Designing a nanobody against lipoate-protein ligase

The nanobody covers a patch of lipoate-protein ligase made of strands, loops and a short stretch of helix. At its center is a loop bearing an aspartate and several aromatic side chains, with lysines and a proline-methionine pair nearby.

Target sequence: MYYGEFKAPKGIIKVSLELDGTVISDINISGDFFMYPEEALDDLERLLVGAKAERAELSKLIEEFYGQRQIQAPMLTPDCFVEAIMRAVRR

Starting nanobody sequence: QLQLVESGGGLVQAGGSLRLSCTASGSTSNMGWFRQGPGKEREFVAVIYSSDGSTYYVDSVKGRFTISRDNAKNTLYLQMNSLKSEDTAVYYCAATVLTDEHKIYWGKGTRVTVSS

Predicted complex (target, then binder):
């Protein structure tokens, strides 16, 4: 199990994940933030299962998710989640 | 289950002011205000973070709206000054709780109508 945190300008993102090789096999994202629509955070977790834990793939996936779902998350950009995940996998 | 009850909405002339209140039935983490105007999607207005009490506003309300919180009364406020017709909307109180940060709790909303 891997764990990482990223302190956004407002709030904290906490990530716990498991890897199968370089691929995320399970992930839980929590912390002190807002994300709208209300189902978005659960959907983001589902999206990330099966993704490679690499900056380029994660950035692309999360940026597309933000646009397709019209995400409103004050002071939280896709890069905030990418950083939290990459910190969890870097040892 | 957490309940949020808004009050303070009403009809106000452009340039006027209105103060919204939201009382929570239990402990909350972050709290904020969203709004939904006629024919529009619900949009973020303001948030106050539990971690450091910091605030953030959508650009269209910066300098006009002030979010604040009274933890002793378990109440969130939105002071709305220099109101414009585009501020006409149903305003929703929103909150998260530490036990399930994936869920946003919503009030039923309070209507604000700004007449020209």
């Amino acid at each position: 199990m891997y764990y990482g945190e990223f302190k956004a300008p407002k709030g904290i993102i906490k990530v716990s994940l498991e890897l199968d090789g370089t691929v995320i096999s399970d992930i839980n994202i929590s912390g002190d933030f807002f994300m709208y629509p209300e189902e978005a955070l659960d959907d983001l977790e589902r999206l990330l299962v099966g993704a490679k834990a690499e900056r380029a793939e994660l950035s692309k996936l999360i940026e597309e998710f933000y646009g397709q779902r019209q995400i409103q998350a004050p002071m939280l950009t896709p890069d905030c989640f990418v950083e939290a995940i990459m910190r969890a996998v870097r040892r | 289950q957490l309940q949020l009850v808004e009050s303070g909405g009403g009809l106000v002339q452009a340039g006027g002011s209105l103060r919204l209140s939201c009382t929570a039935s239990g402990s909350t983490s972050n709290m904020g205000w969203f709004r939904q105007g006629p024919g529009k999607e619900r949009e973020f207005v303001a948030v106050i973070y539990s971690s450091d009490g910091s605030t953030y506003y959508v650009d269209s309300v910066k300098g006009r709206f002030t979010i604040s919180r009274d933890n002793a009364k378990n109440t969130l406020y939105l002071q709305m000054n220099s109101l414009k017709s585009e501020d006409t909307a149903v305003y929703y109180c929103a909150a998260t709780v530490l036990t399930d940060e994936h869920k946003i709790y919503w009030g039923k909303g309070t209507r604000v109508t700004v007449s020209s």

All structures and binding changes here come from computational prediction, not measurement. Numbering runs sequentially along each chain, with no antibody scheme.

In the starting model, binder Asn30, Val47, Ala94, Thr96 and Ile104 gather around target Phe34, while binder Phe34, Arg42 and Trp106 meet target Tyr36. Target Asp32 takes hydrogen bonds from binder Asn30, Ser50 and Ser51. Each trial mutates the best design so far, the incumbent, and is compared with it.

Trial 1 changes binder Asn30 to Asp. The asparagine hydrogen-bonds to target Asp32 and rests against target Phe34. The variant ranks about the same, so the starting design stays. The aspartate keeps the ring contact but puts a negative charge beside target Asp32. A new salt bridge from binder Asp52 to target Lys10 may offset the repulsion.

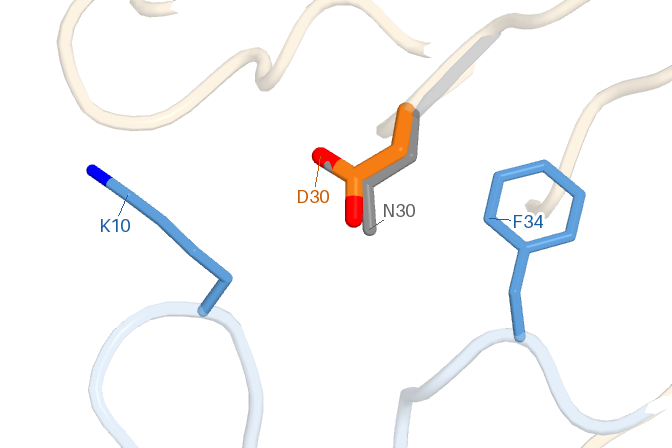
Binder Asn30 to Asp near target Lys10 and Phe34, with the old binder laid onto the new pose, the old side chain gray, the new one orange and target residues blue. Only one of the repeated predictions is pictured each time, with dashes for its possible hydrogen bonds; the text goes by what most predictions agree on, which may be fewer bonds.

Trial 2 combines binder Tyr56 to Phe with Ile104 to Ser. The tyrosine lies on target Pro74 and Met75, and the isoleucine on target Phe34, Tyr36 and Glu38. Predicted binding is essentially unchanged, and neither mutation is kept. Phe56 retains the methionine contact, while the small serine only grazes the target. Apparently neither the tyrosine hydroxyl nor the isoleucine's bulk is essential here.

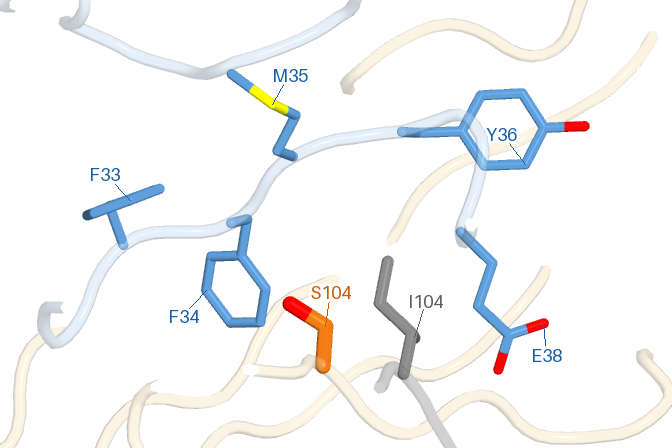
Binder Ile104 to Ser, with target Phe33, Phe34, Met35, Tyr36 and Glu38.

In trial 3, the binder mutations are Asn30 to Tyr and Ala94 to Gln. Both original residues touch target Phe34, and Asn30 also bonds to target Asp32. The calculation disfavors the pair. The nanobody can no longer be placed reliably, so there are no new contacts to read. Enlarging two neighbors of the same ring may crowd it.

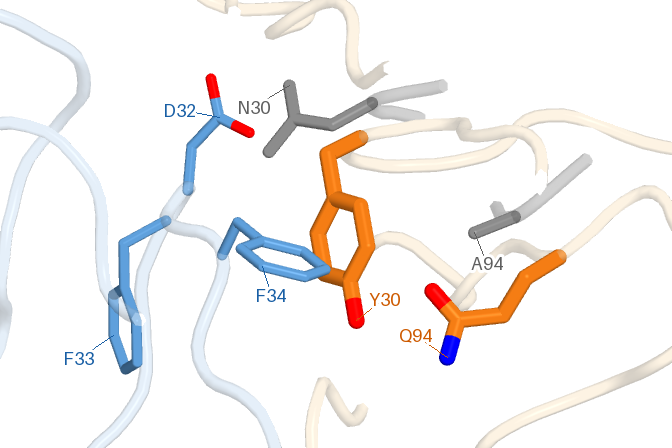
Binder Asn30 to Tyr and Ala94 to Gln, with target Asp32, Phe33 and Phe34.

Trial 4 repeats binder Asn30 to Asp, beside target Asp32 and Phe34, and adds Glu101 to Asp. The glutamate touches target Gly31 and hydrogen-bonds to its backbone. The ranking hardly moves, and the incumbent stands. Asp30 behaves as before, and the shorter Asp101 gives up the hydrogen bond to lie against target Ser30, suggesting that this bond contributes little.

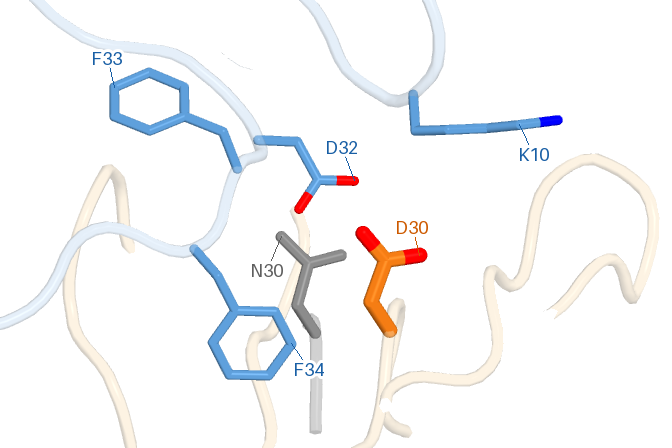
Binder Asn30 to Asp, with target Lys10, Asp32, Phe33 and Phe34.

Trial 5 takes binder Ser54 to Thr and Tyr56 to Met. The serine contacts target Lys10, and the tyrosine covers target Pro74 and Met75. The result is computed to be neutral and is not carried forward. Both replacements keep the same partners, so a flexible hydrophobic chain seems able to stand in for the ring.

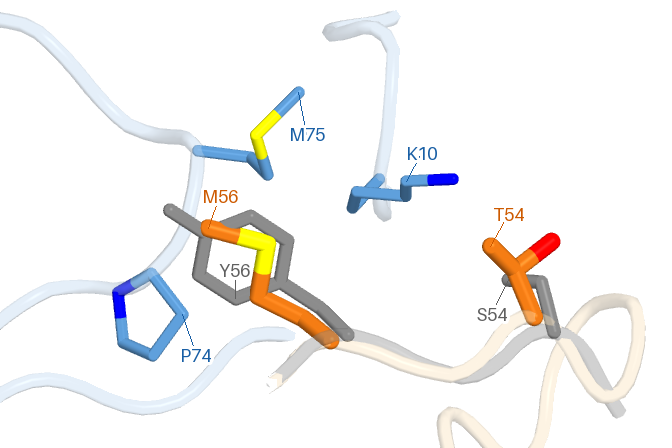
Binder Tyr56 to Met and Ser54 to Thr, with target Lys10, Pro74 and Met75.

Trial 6 changes binder Glu101 to Tyr, replacing the residue that bonds to the backbone of target Gly31. The modelled interaction gets stronger, and this becomes the incumbent. The tyrosine lies across target Ser30 and Gly31 and hydrogen-bonds to target Lys14. Glycine leaves a strand's surface exposed, which plausibly suits a flat ring better than either acidic side chain. Some benefit may be indirect, since binder Thr96 and Leu98 now engage target Asp32, and binder Asp52 pairs with target Lys10.

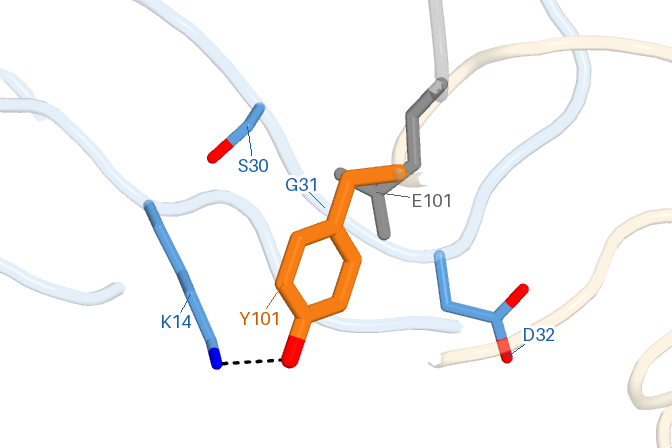
Binder Glu101 to Tyr, with target Lys14, Ser30, Gly31 and Asp32.

Trial 7 pairs binder Gly32 to Thr with Ile104 to Leu. The glycine just brushes target Phe34, and the isoleucine sits against it. The variant ranks far worse, with no dependable binding geometry. Threonine may not fit where there was no side chain, although the leucine's different shape could also be responsible.

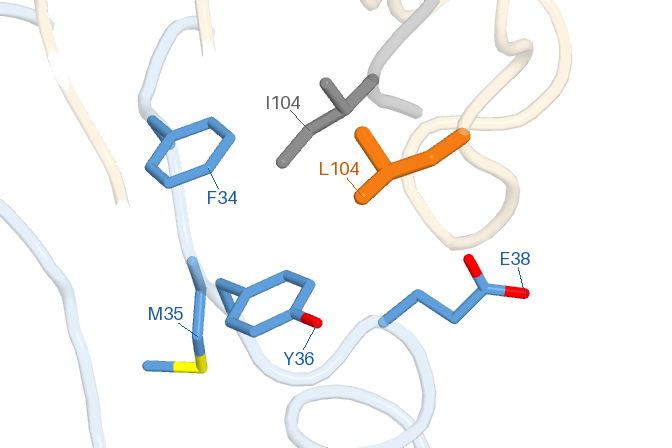
Binder Ile104 to Leu, with target Phe34, Met35, Tyr36 and Glu38.

Trial 8 makes binder Asp52 to Thr and His102 to Tyr. The aspartate forms the salt bridge with target Lys10. The histidine touches target Ser30, Phe33 and Leu41, and its backbone bonds to that of target Gly31. Predicted binding is weaker. Thr52 scarcely reaches the target, Tyr102 keeps only Leu41, and binder Thr96 loses its bond to target Asp32. Losing the charge pair is a plausible cost, but the two mutations are not separated.

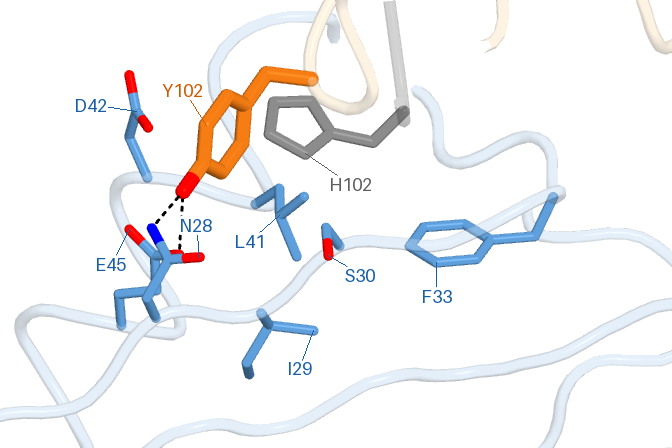
Binder His102 to Tyr, with target residues including Ser30, Phe33, Leu41 and Glu45.

Trial 9 introduces binder Ser29 to Phe and Ile104 to Arg. The serine hydrogen-bonds to target Asp32, and the isoleucine touches target Phe34. This combination is computed to be unfavorable. The arginine keeps that contact and reaches target Glu38 and the Met35 backbone, but Phe29 can only lean on Asp32, and binder Asp52 and Ser54 lose their bonds to target Lys10. Covering a carboxylate with a nonpolar ring may outweigh the gains.

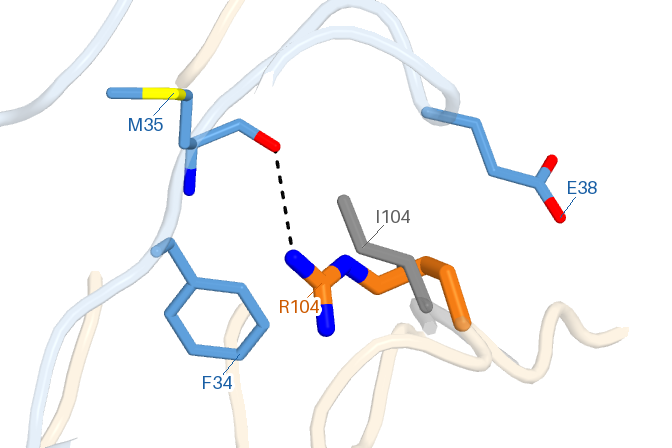
Binder Ile104 to Arg near target Phe34, Met35 and Glu38, with the old binder laid onto the new pose.

Trial 10 couples binder His102 to Tyr with Lys103 to His. His102 lies against target Ser30, Phe33 and Leu41, while the lysine has no persistent partner. The calculation favors the pair, and both join Tyr101 in the incumbent. Tyr102 now hydrogen-bonds to the backbone of target Phe33 and Met35 while contacting Phe33 and Leu41, and His103 bonds to target Glu38. Binder Tyr101 loses its packing on the strand. Since the same Tyr102 makes no such bonds in trial 8, its value probably depends on the residues that accompany it.

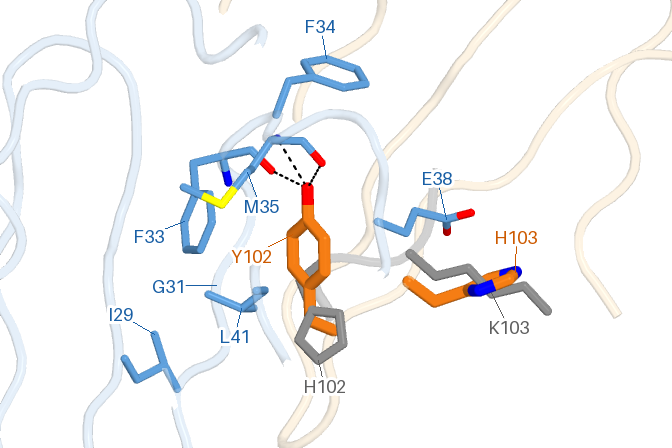
Binder His102 to Tyr and Lys103 to His, with target residues including Phe33, Met35, Glu38 and Leu41.

Trial 11 changes binder Asn30 to His. In this incumbent the asparagine bonds to the backbone of target Asp32 and touches target Phe34. The variant ranks worse. Histidine preserves those contacts and adds a bond to the target Lys10 backbone, but binder Ser29 and Thr96 lose contacts with Asp32. The larger ring seems to gain its place at its neighbors' expense.

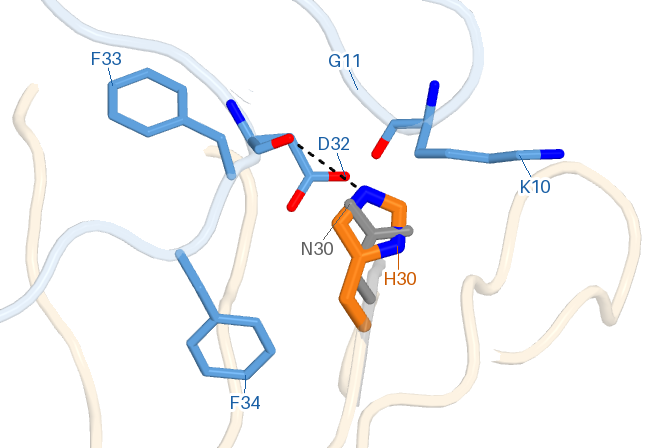
Binder Asn30 to His, with target Lys10, Gly11, Asp32, Phe33 and Phe34.

Trial 12 brings binder Thr96 to Asp and Thr99 to Ile. Thr96 touches target Asp32 and Phe34 and bonds to the Asp32 backbone, while the backbone of Thr99 bonds to target Lys14 and Ser30. The modelled interaction gets much weaker. Asp96 retains only Phe34, Ile99 has no lasting contact, and the hydrogen bonds around Asp32 rearrange. Repulsion between the aspartates and loss of the strand contacts are both credible causes.

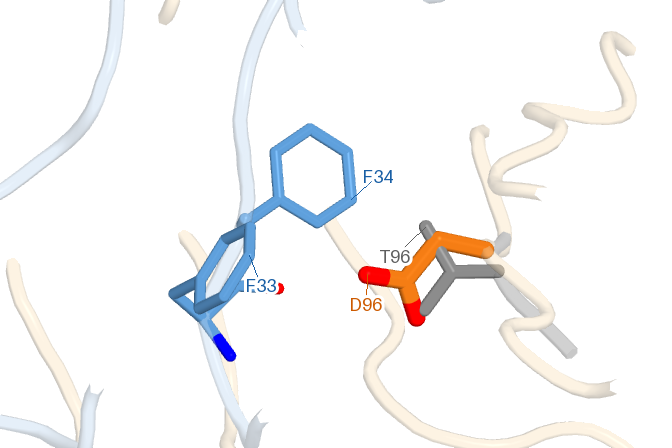
Binder Thr96 to Asp near target Phe33 and Phe34, with the old binder laid onto the new pose.

In trial 13, binder Asn30 to Ala accompanies Tyr102 to Asp. Both original residues bond to the backbone of the target's central loop, with Asn30 against target Phe34 and Tyr102 against target Phe33 and Leu41. The calculation strongly disfavors the variant and yields no trustworthy pose. Alanine cannot form a side-chain hydrogen bond, and aspartate brings charge to a hydrophobic spot, so either could explain the loss.

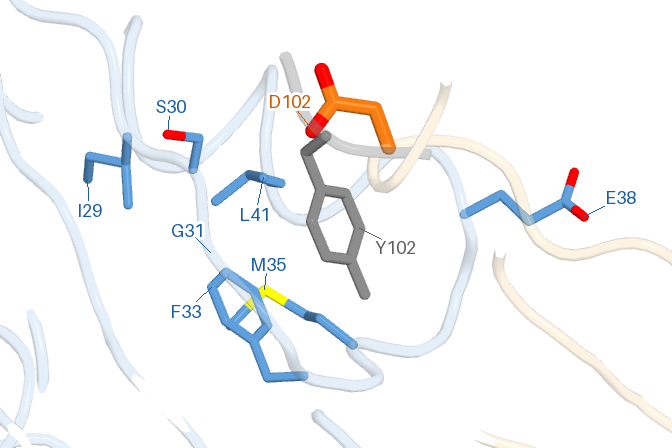
Binder Tyr102 to Asp, with target residues including Phe33, Met35, Glu38 and Leu41.

Trial 14 makes binder Ser29 to His and Tyr49 to Arg. The serine bonds to target Asp32, and the tyrosine lies along target Lys10 and bonds to the target Pro74 backbone. Predicted binding is far weaker. Yet His29 still bonds to Asp32, and Arg49 reaches the backbone of target Lys10, Asp32 and Pro74. Binder Asn30 and Ser54 lose their earlier hydrogen bonds, but the contacts do not readily explain so large a drop.

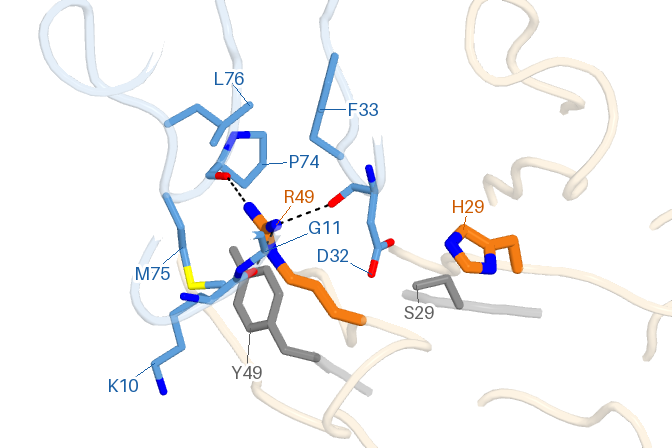
Binder Tyr49 to Arg and Ser29 to His, with target residues including Lys10, Asp32, Pro74 and Met75.

Trial 15 changes binder Asn30 to Arg, again replacing the amide that meets target Phe34 and the Asp32 backbone. The mutation is computed to be unfavorable. Arginine keeps those contacts, forms a salt bridge with target Asp32 and bonds to the target Lys10 backbone. These look attractive, so the cost may lie in fitting a long, charged side chain into a confined site.

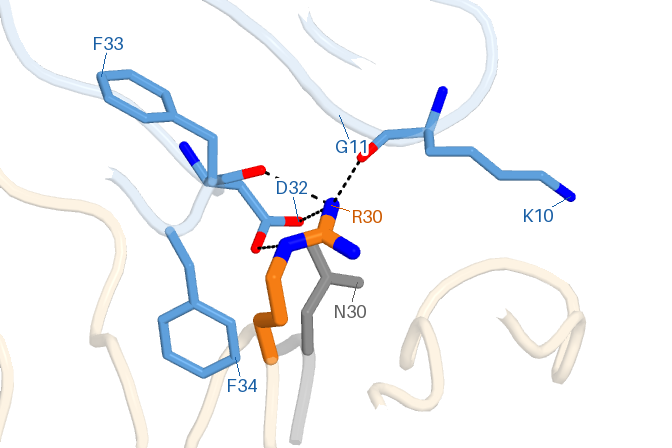
Binder Asn30 to Arg, with target Lys10, Gly11, Asp32, Phe33 and Phe34.

Trial 16 takes binder Ser29 to Val. The serine touches and hydrogen-bonds to target Asp32. The variant ranks far worse, and its placement on the target becomes uncertain. Valine removes the hydroxyl and adds a nonpolar branch. Together with the phenylalanine and histidine variants, this suggests that the position needs to be both small and polar.

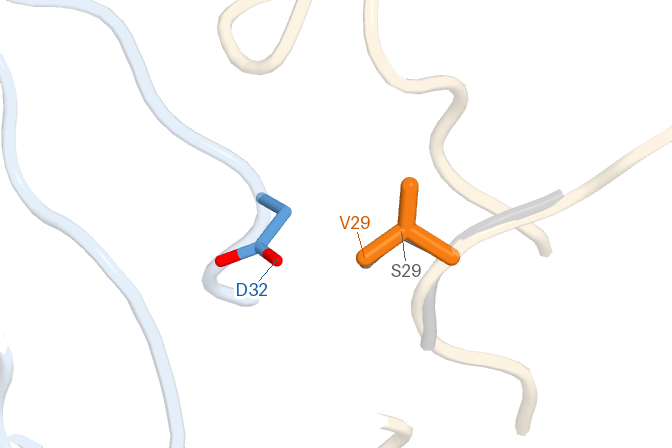
Binder Ser29 to Val near target Asp32, with the variant laid onto the earlier design's pose.

Trial 17 combines binder Tyr49 to Pro with Thr99 to Asp. The tyrosine contacts target Lys10 and the Pro74 backbone, and the threonine's backbone bonds to target Lys14 and Ser30. Predicted binding is stronger, and both mutations are kept. Pro49 only skims Lys10, but binder Asn30 and Val47 gain contacts with that residue, perhaps using the vacated space. Asp99 preserves the backbone bonds, and its charge may complement Lys14. Neither mutation can be credited alone.

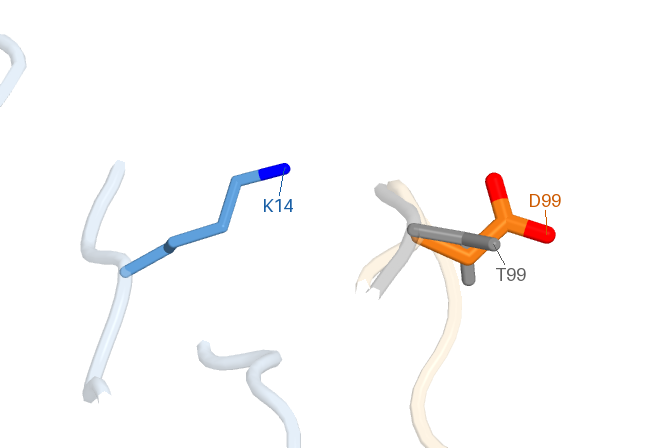
Binder Thr99 to Asp, with target Lys14.

This is the best design of the run, and it ranks far better than the start, with a confidently modelled interface. It carries Tyr49 to Pro, Thr99 to Asp, Glu101 to Tyr, His102 to Tyr and Lys103 to His.

Final nanobody sequence: QLQLVESGGGLVQAGGSLRLSCTASGSTSNMGWFRQGPGKEREFVAVIPSSDGSTYYVDSVKGRFTISRDNAKNTLYLQMNSLKSEDTAVYYCAATVLDDYYHIYWGKGTRVTVSS

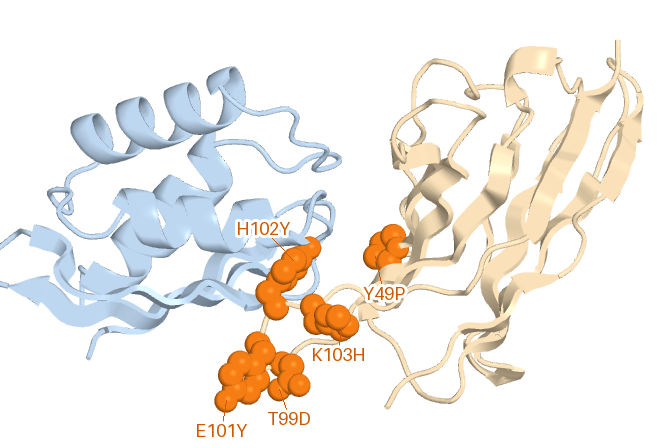
The whole final complex, with the target pale blue, the binder pale orange and side chains that differ from the start as orange spheres.

The predictions favor a binder that encloses target Phe34 and Tyr36 while offering compact polar side chains to target Asp32. Binder Phe34, Arg42, Val47, Ala94, Ile104 and Trp106 supply packing against the rings, and Ser29, Asn30 and Thr96 supply the hydrogen bonds. Binder Phe44 and Tyr56 cover the patch around target Pro74, where position 56 also accepts phenylalanine or methionine.

Along the binder's long loop, the favored arrangement has Leu98 against the target strands, Asp99 and Asp100 by target Lys14, Tyr102 against target Phe33 and Leu41, and His103 by target Glu38. Tyrosine at binder position 101 is favored on its own, although its initial contacts do not persist in the final model.

The calculations argue most directly against valine at binder position 29 and larger residues at 30, even ones that add hydrogen bonds or a salt bridge. Paired mutations also cast suspicion on extra bulk at binder positions 29, 32 and 94 and on acidic side chains at 96 and 102. Overall, they favor keeping the small residues around target Asp32 and Phe34 and seeking gains at the edges of that core.